# Tuning a nanobody against a cell wall assembly protein

The target is a cell wall assembly protein from Gammaproteobacteria, or possibly one domain of it: MDDIIDAEEQILLSLDPEFRQFLLRVSDVVCGSIEPVTVADVNSHTYLPEVAAMAWSLGVSRELIPVCEYQGGYYCADEVGEVVYWKDGEASDEEPWADVWQWAEGVWLDS

The starting nanobody, numbered sequentially like the target: DVQLQASGGGSVQAGGSLRLSCVASQNIYSFQWMGWYRQVPGSQRERVALIRDGKTSLAGSVEGRFTISRDNAKNSIYLQMNNLKPEDSAVYYCRAVSSGPYWGQGTQVTVSS

Computed backbone of the complex, before any changes:
Amino acid sequence: MDDIIDAEEQILLSLDPEFRQFLLRVSDVVCGSIEPVTVADVNSHTYLPEVAAMAWSLGVSRELIPVCEYQGGYYCADEVGEVVYWKDGEASDEEPWADVWQWAEGVWLDS
Amino acid sequence: DVQLQASGGGSVQAGGSLRLSCVASQNIYSFQWMGWYRQVPGSQRERVALIRDGKTSLAGSVEGRFTISRDNAKNSIYLQMNNLKPEDSAVYYCRAVSSGPYWGQGTQVTVSS
């Protein structure tokens, strides 16, 4: 919980409830070839505030919070918890995932 | 700076129809998913329908009863709601999904049995 609060304070955004639960429950899980963000290790290359700063600098909207870097772009959660892919400053035409768990099942676990 | 304005809500009896509108203050139809969401007090918003350049997606609970459409000339999306049921009662919101938080004002839909 404190790790979530620390991350939210650094990015000045609140995580949606499903993304919060995802980060709390699977931050230690290694799966597939891609690595979702974490809040548990401030020194990780996947530390959420650092990944967010990079994503925003590359054109992802400031209100979006990255879930995972993928193929030079980012899967990002919006304020209602939907996950969309962004690359090169543009949102993909891929249909948004309903939440991070659906994204994990459809993308992360199949990576 | 893009403002979204949802309208068209109201009270109707079960089996009735309503058409919701969402008008943007600027051109928002290019490469963005737009959609309708609904919320009952005490619950999270749920996705109802999405549209992007002719591609559409509907929640299973409304498929066959609701239709989403877009009029690029009017910077608008619409939700045609047919055969309404009491469980469709909610505040309906519209938003852009894919390029930032384009968010509509809610409009109340009340379906009485």

All the structures and binding effects here come from computation, and none has been measured.

Round 1. We swap R to K at position 52 in CDR2 and V to P at position 97 in CDR3. Compared with the starting nanobody, our working design for now, predicted binding is worse. The binder's R52 rests against target D93, and its V97 against target P96. Lysine keeps the positive charge, while proline restricts the backbone, but the variant has no reliable pose and either swap could be responsible.

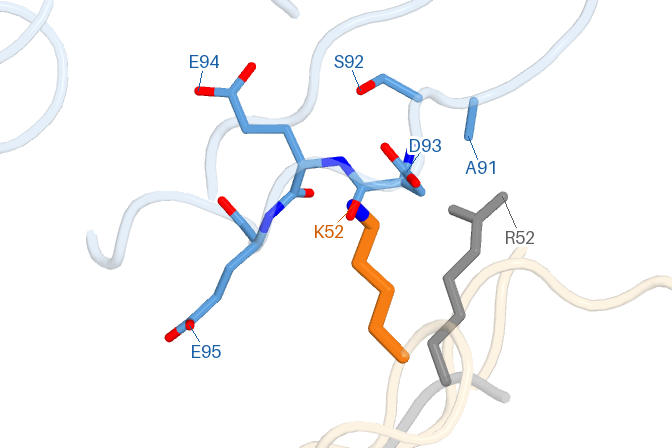
R to K at position 52, overlaid on the earlier pose near target D93, with the old side chain gray, the new one orange and target residues blue. Only one of the repeated predictions is pictured each time, with dashes for its possible hydrogen bonds; a bond that most other predictions lack is treated as absent in the text.

Round 2. The swaps are S to N at position 57 in CDR2 and G to W at position 100 in CDR3. The variant is predicted to bind less strongly than the working design. The binder's S57 hydrogen-bonds to target E95, while G100 has no lasting contact. The new placement is uncertain, but asparagine may not reproduce that bond, or tryptophan may be too bulky for the loop.

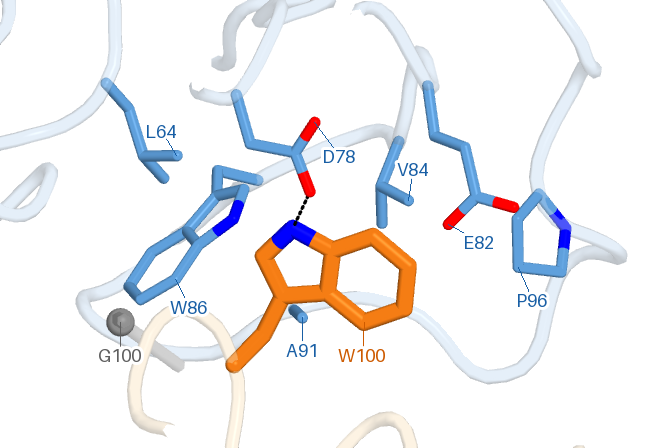
G to W at position 100, with target L64, V84, W86 and A91.

Round 3. We try R to H at position 52, again with V to P at position 97. In the model, this pair seems to hurt binding. Histidine is shorter than arginine and mostly uncharged, so it may suit target D93 less well. With no trustworthy pose, and the same proline as in round 1, the cause stays open.

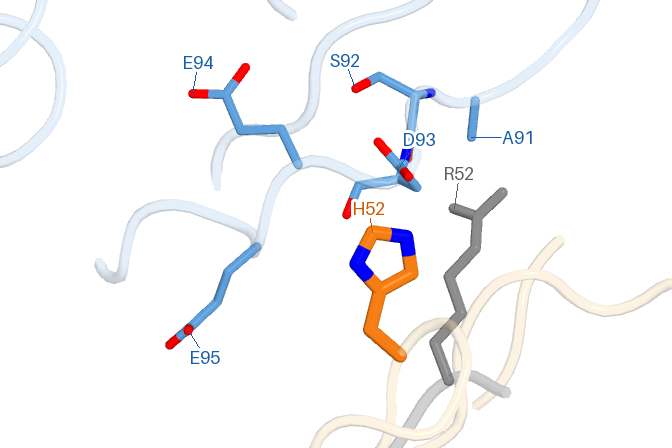
R to H at position 52, overlaid on the earlier pose beside target D93, E94 and E95.

Round 4. Next come W to R at position 33 in CDR1 and S to T at position 99 in CDR3. The predicted interaction loses strength. The binder's W33 lies against target E94, E95 and P96 and hydrogen-bonds to the backbone of D93 and E94, whereas S99 has no stable partner. Arginine's charge may not make up for the lost ring, though the pose is unresolved and two things change at once.

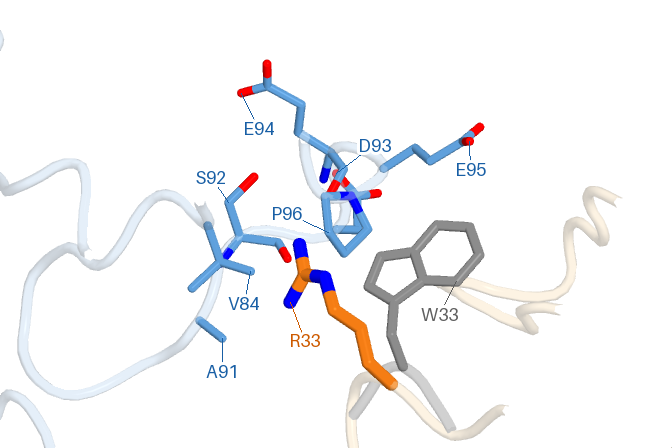
W to R at position 33, overlaid on the earlier pose along target D93 to P96.

Round 5. The only swap is R to I at position 52. This form is expected to grip the target less tightly. It has no dependable pose, but the loss belongs to this one position. Arginine's long, positive side chain probably suits the acidic surroundings of target D93 better than a short, oily one.

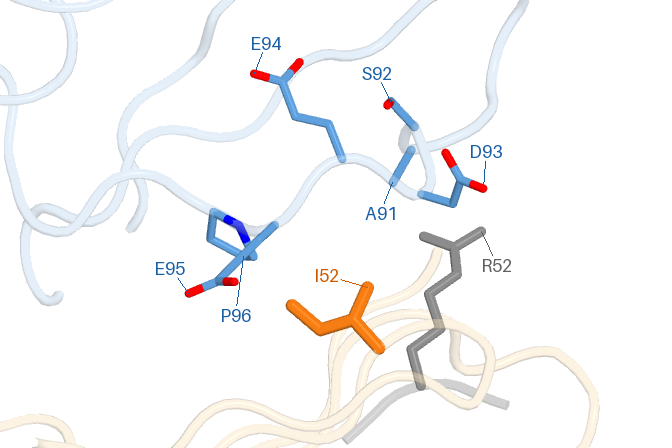
R to I at position 52, overlaid on the earlier pose near target D93 and E95.

Round 6. Two swaps go into CDR3, R to P at position 95 and S to L at position 98. Together they weaken predicted binding. The original residues only graze the target, R95 at target E79 and S98 at target W86, and the variant cannot be placed with confidence. Proline removes a positive charge near an acidic surface and might distort the base of the loop, though leucine could contribute too.

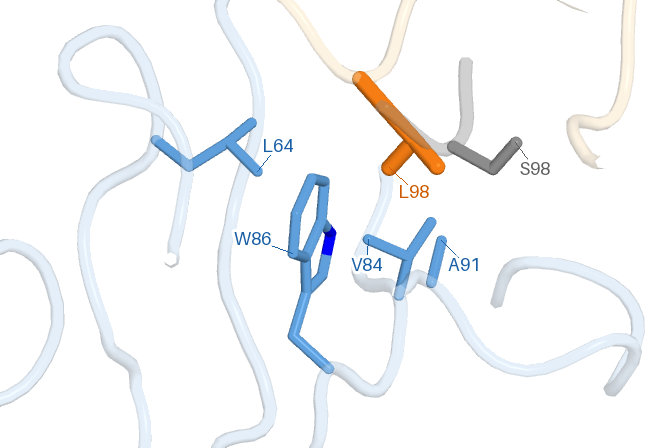
S to L at position 98, overlaid on the earlier pose with target L64, V84, W86 and A91.

Round 7. We swap W to Y at position 33 alone. Against the working design, its computed binding is judged worse. Tyrosine is still aromatic, but it is smaller and lacks tryptophan's ring NH. No convincing pose emerges, so we can only infer that, in this setting, it fails to replace the packing and backbone bonds along target D93 to P96.

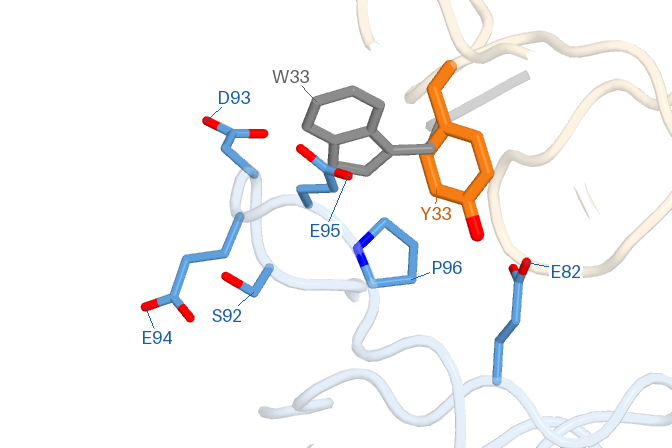
W to Y at position 33, with target D93, E94, E95 and P96.

Round 8. Now W to Y at position 33 comes with S to T at position 99. The variant is predicted to bind less strongly than the working design. Threonine adds just a methyl group at a binder position with no persistent contact. That apparently does not offset losing tryptophan's hold on target D93 to P96, and the pose is again uncertain.

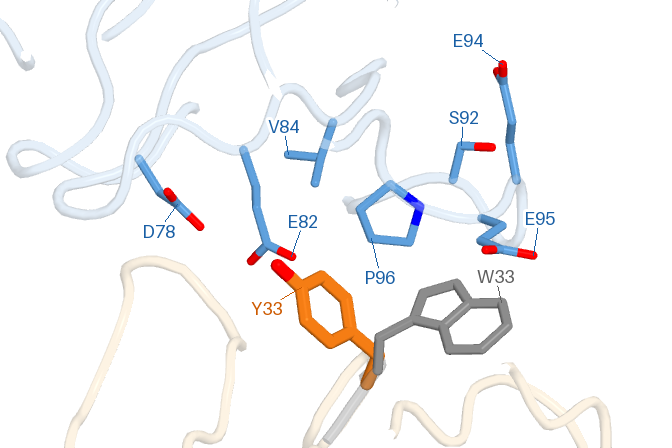
W to Y at position 33, overlaid on the earlier pose near target E94, E95 and P96.

Round 9. We swap L to V at position 50 in CDR2 and S to F at position 98. The combination seems to hurt modelled binding. The binder's L50 sits against target P96, which the shorter valine may struggle to reach. Phenylalanine puts a large ring where serine only brushes target W86. Without a credible pose, we cannot separate the two.

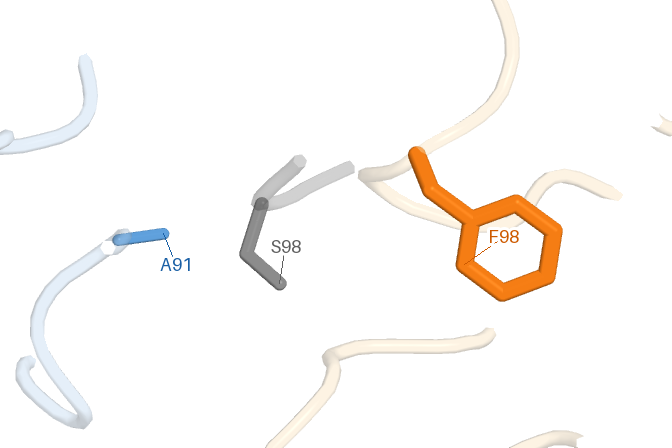
S to F at position 98, overlaid on the earlier pose beside target A91.

Round 10. We pair W to Y at position 33 with P to L at position 101 in CDR3. The predicted interaction gains a great deal of strength, and this becomes the working design. The binder's P101 hardly meets target E63, but L101 nestles against E63, L64 and W86, a largely hydrophobic patch that suits leucine. Y33 retains only tryptophan's contact with target P96.

The pose also shifts. The binder's Q32 now hydrogen-bonds to target E90 and lies against A91 and D93, while its R52 leaves target D93 and its V97 leaves target P96. Since tyrosine alone loses in round 7, leucine makes the difference here, although it is never tested with W33.

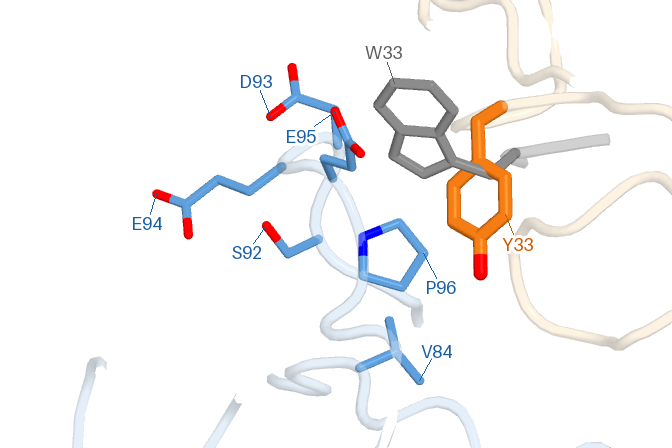
W to Y at position 33, with target V84 and S92 to P96.

Round 11. The swaps are S to L at position 98 and S to Q at position 99. This form is predicted to grip less tightly than the new working design. Binder position 98 now has a backbone-to-backbone hydrogen bond with target A91, which leucine keeps. Q99, like serine, only skims target W86, G89 and E90, and it loses a faint touch on S61. These small differences do not explain the drop.

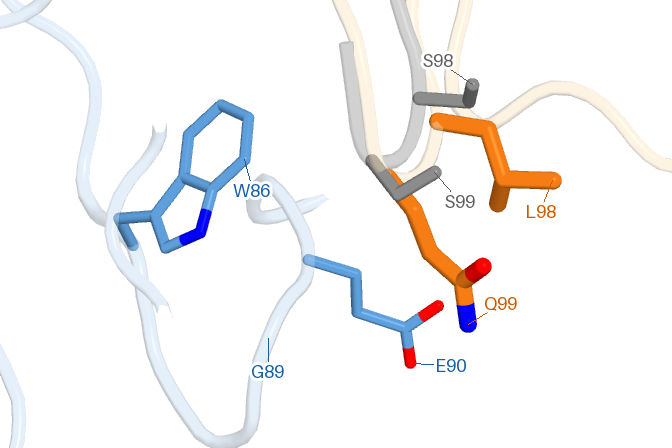
S to L at position 98 and S to Q at position 99, with target W86, G89 and E90.

Round 12. We swap Q to K at position 32 in CDR1. This improves predicted binding, and we carry it forward. Lysine keeps glutamine's packing against target A91, S92 and D93, and replaces the hydrogen bond to target E90 with a salt bridge and added packing. That charge pairing on an acidic loop is the likely source of the gain.

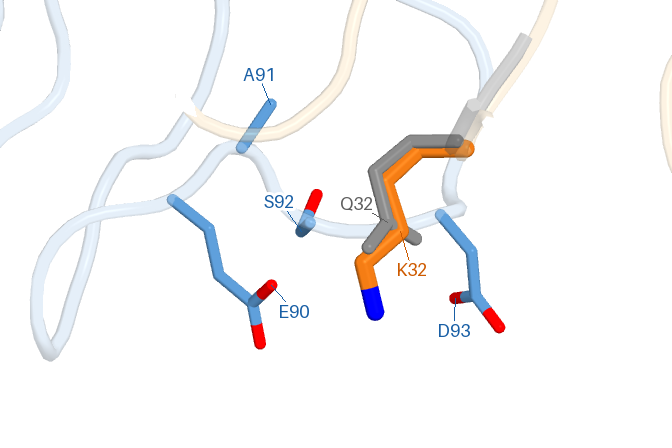
Q to K at position 32, with target E90, A91, S92 and D93.

Round 13. We try L to Y at position 50. Set against the working design, its predicted binding is far worse. The binder's L50 fits against target E95 and P96, and with tyrosine the model finds no reliable arrangement. The site is probably sized for leucine, which would also fit the loss in round 9, where the smaller valine is one of two swaps.

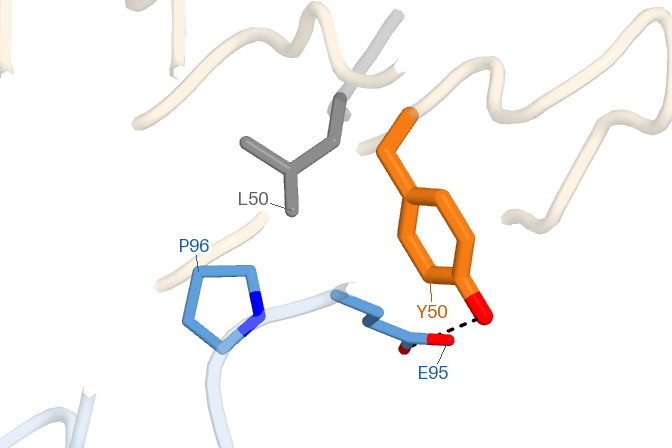
L to Y at position 50, with target E95 and P96.

Round 14. We swap K to D at position 32 and S to L at position 57. The variant is expected to bind much less strongly. Aspartate brings a negative charge to where lysine pairs with target E90, and leucine cannot make serine's hydrogen bond to target E95. Both are plausible costs, but the pose is too uncertain to say which matters more.

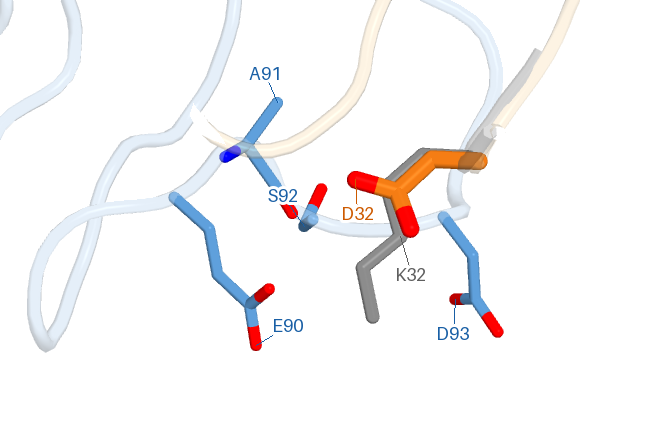
K to D at position 32, overlaid on the earlier pose along target E90 to D93.

Round 15. The swap is Y to N at position 33. It seems to hurt predicted binding badly. Tyrosine leans on target P96, while asparagine holds no lasting contact. The binder's K32 also slips off target S92 and D93, and its R47 loses a hydrogen bond to the backbone of target P96. An aromatic ring here appears to steady the surrounding interface.

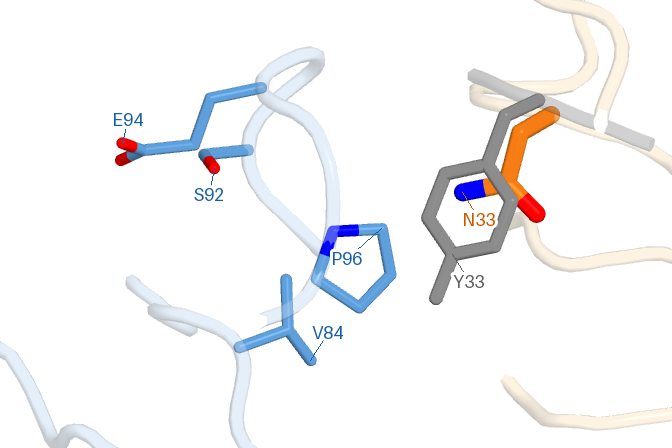
Y to N at position 33, with target V84, S92, E94 and P96.

Round 16. We combine K to Q at position 32 with R to K at position 95. The computed interaction loses much of its strength. Glutamine returns to a hydrogen bond with target E90, undoing round 12. The binder's R95 by now forms salt bridges with target D78, E79 and E82, and lysine misses E79. Arginine's broad charged tip probably spans this cluster better, so both swaps may contribute.

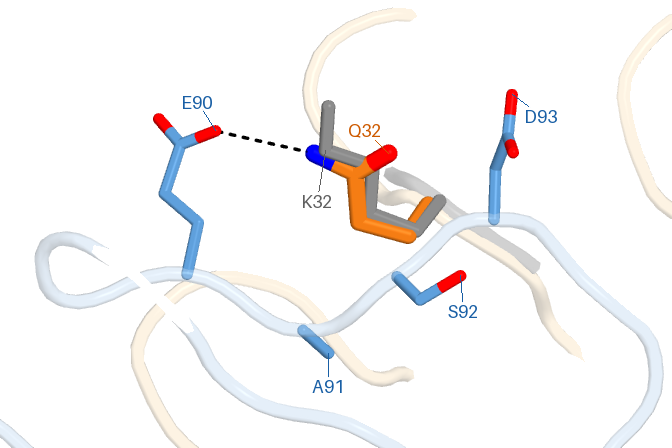
K to Q at position 32, with target E90, A91, S92 and D93.

Round 17. The swaps are S to R at position 57 and S to Y at position 99. This form is predicted to grip far less tightly. R57 trades serine's hydrogen bond to target E95 for packing and a salt bridge, and Y99 settles against target E90. The binder's K32 gains a salt bridge to target D93 but leaves S92, and its R52 loses the salt bridge it had with target E95. The two arginines may compete for one glutamate, though the contacts do not account for so large a drop.

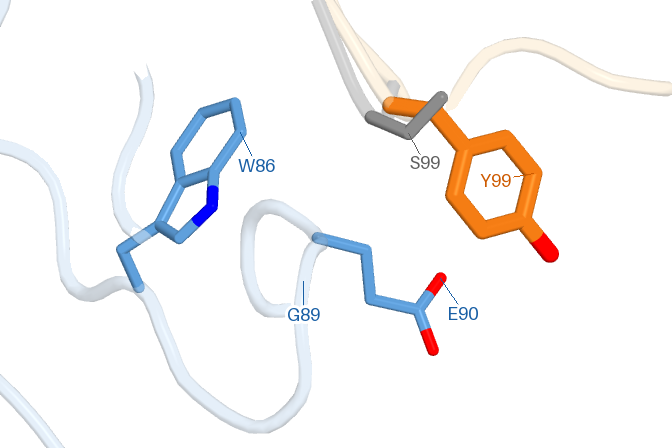
S to Y at position 99, with target W86, G89 and E90.

Round 18. We swap K to S at position 32 and D to S at position 53 in CDR2. The pair improves predicted binding and becomes the working design. S32 gives up target E90 and S92, stays against A91 and D93, and gains a hydrogen bond to the A91 backbone. Binder position 53 has no stable contact before or after, but dropping its negative charge may ease repulsion from this acidic target. Neither swap is tested alone, so neither can take the credit.

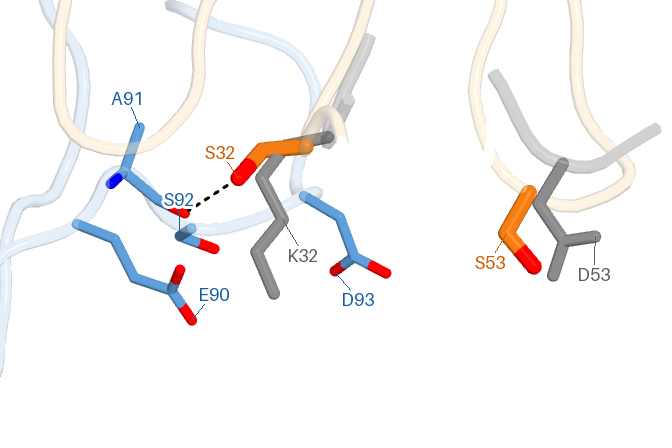
K to S at position 32 and D to S at position 53, with target E90 to D93.

Round 19. We try S to Q at position 32 with L to Y at position 50. Compared with the working design, predicted binding is judged far worse, and no dependable pose emerges. The swaps remove the serine that bonds to the backbone of target A91 and the leucine that fits against target E95 and P96. Tyrosine alone causes a large drop in round 13, making it the likelier cause.

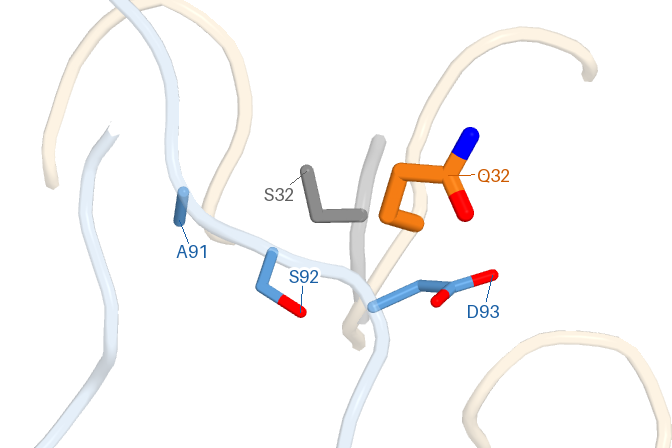
S to Q at position 32, overlaid on the earlier pose near target A91, S92 and D93.

The best design overall comes from round 18. It carries Q to S at position 32, W to Y at position 33, D to S at position 53 and P to L at position 101. It is predicted to bind far better than the start, with a confidently modelled interface.

Its sequence: DVQLQASGGGSVQAGGSLRLSCVASQNIYSFSYMGWYRQVPGSQRERVALIRSGKTSLAGSVEGRFTISRDNAKNSIYLQMNNLKPEDSAVYYCRAVSSGLYWGQGTQVTVSS

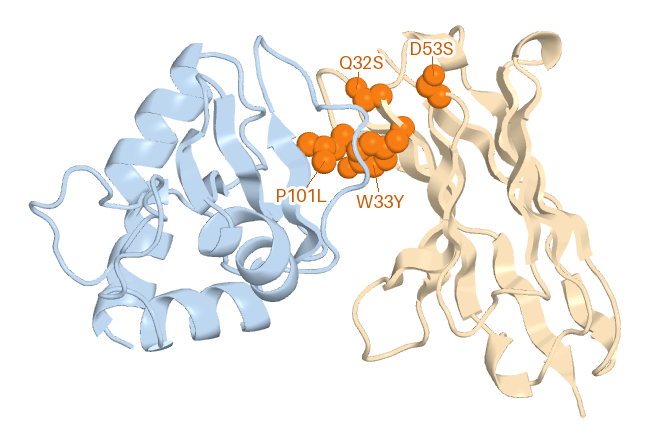
The whole final complex, with the target pale blue, the binder pale orange and the side chains that differ from the start as orange spheres.

So what does this target want? The predictions favor positive and hydrogen-bonding side chains facing its acidic residues. The binder's R95 bridges target D78, E79 and E82, its R47 pairs with E82 and E95, and its R52 and S57 both hold E95. Binder Y37 and W103, never varied, add hydrogen bonds to target E82 and E79.

They also favor well-fitted hydrophobic contacts: leucine at binder position 101 against target E63, L64 and W86, valine at 97 against W86, and leucine at 50 and an aromatic ring at 33 against target P96. Tyrosine at 33 comes out ahead only alongside L101. Along the target loop around A91, binder position 32 does well as lysine, and better as serine when S53 comes with it, while S98 adds a backbone bond.

The predictions argue against tyrosine at binder position 50, asparagine at 33 and isoleucine at 52. More tentatively, since these come only in pairs, they discourage an acid at 32, proline at 95 or 97, replacing R95 or S57, and larger side chains at 98 to 100. Even on so acidic a target, an extra salt bridge does not guarantee better predicted binding, especially if it displaces one already there.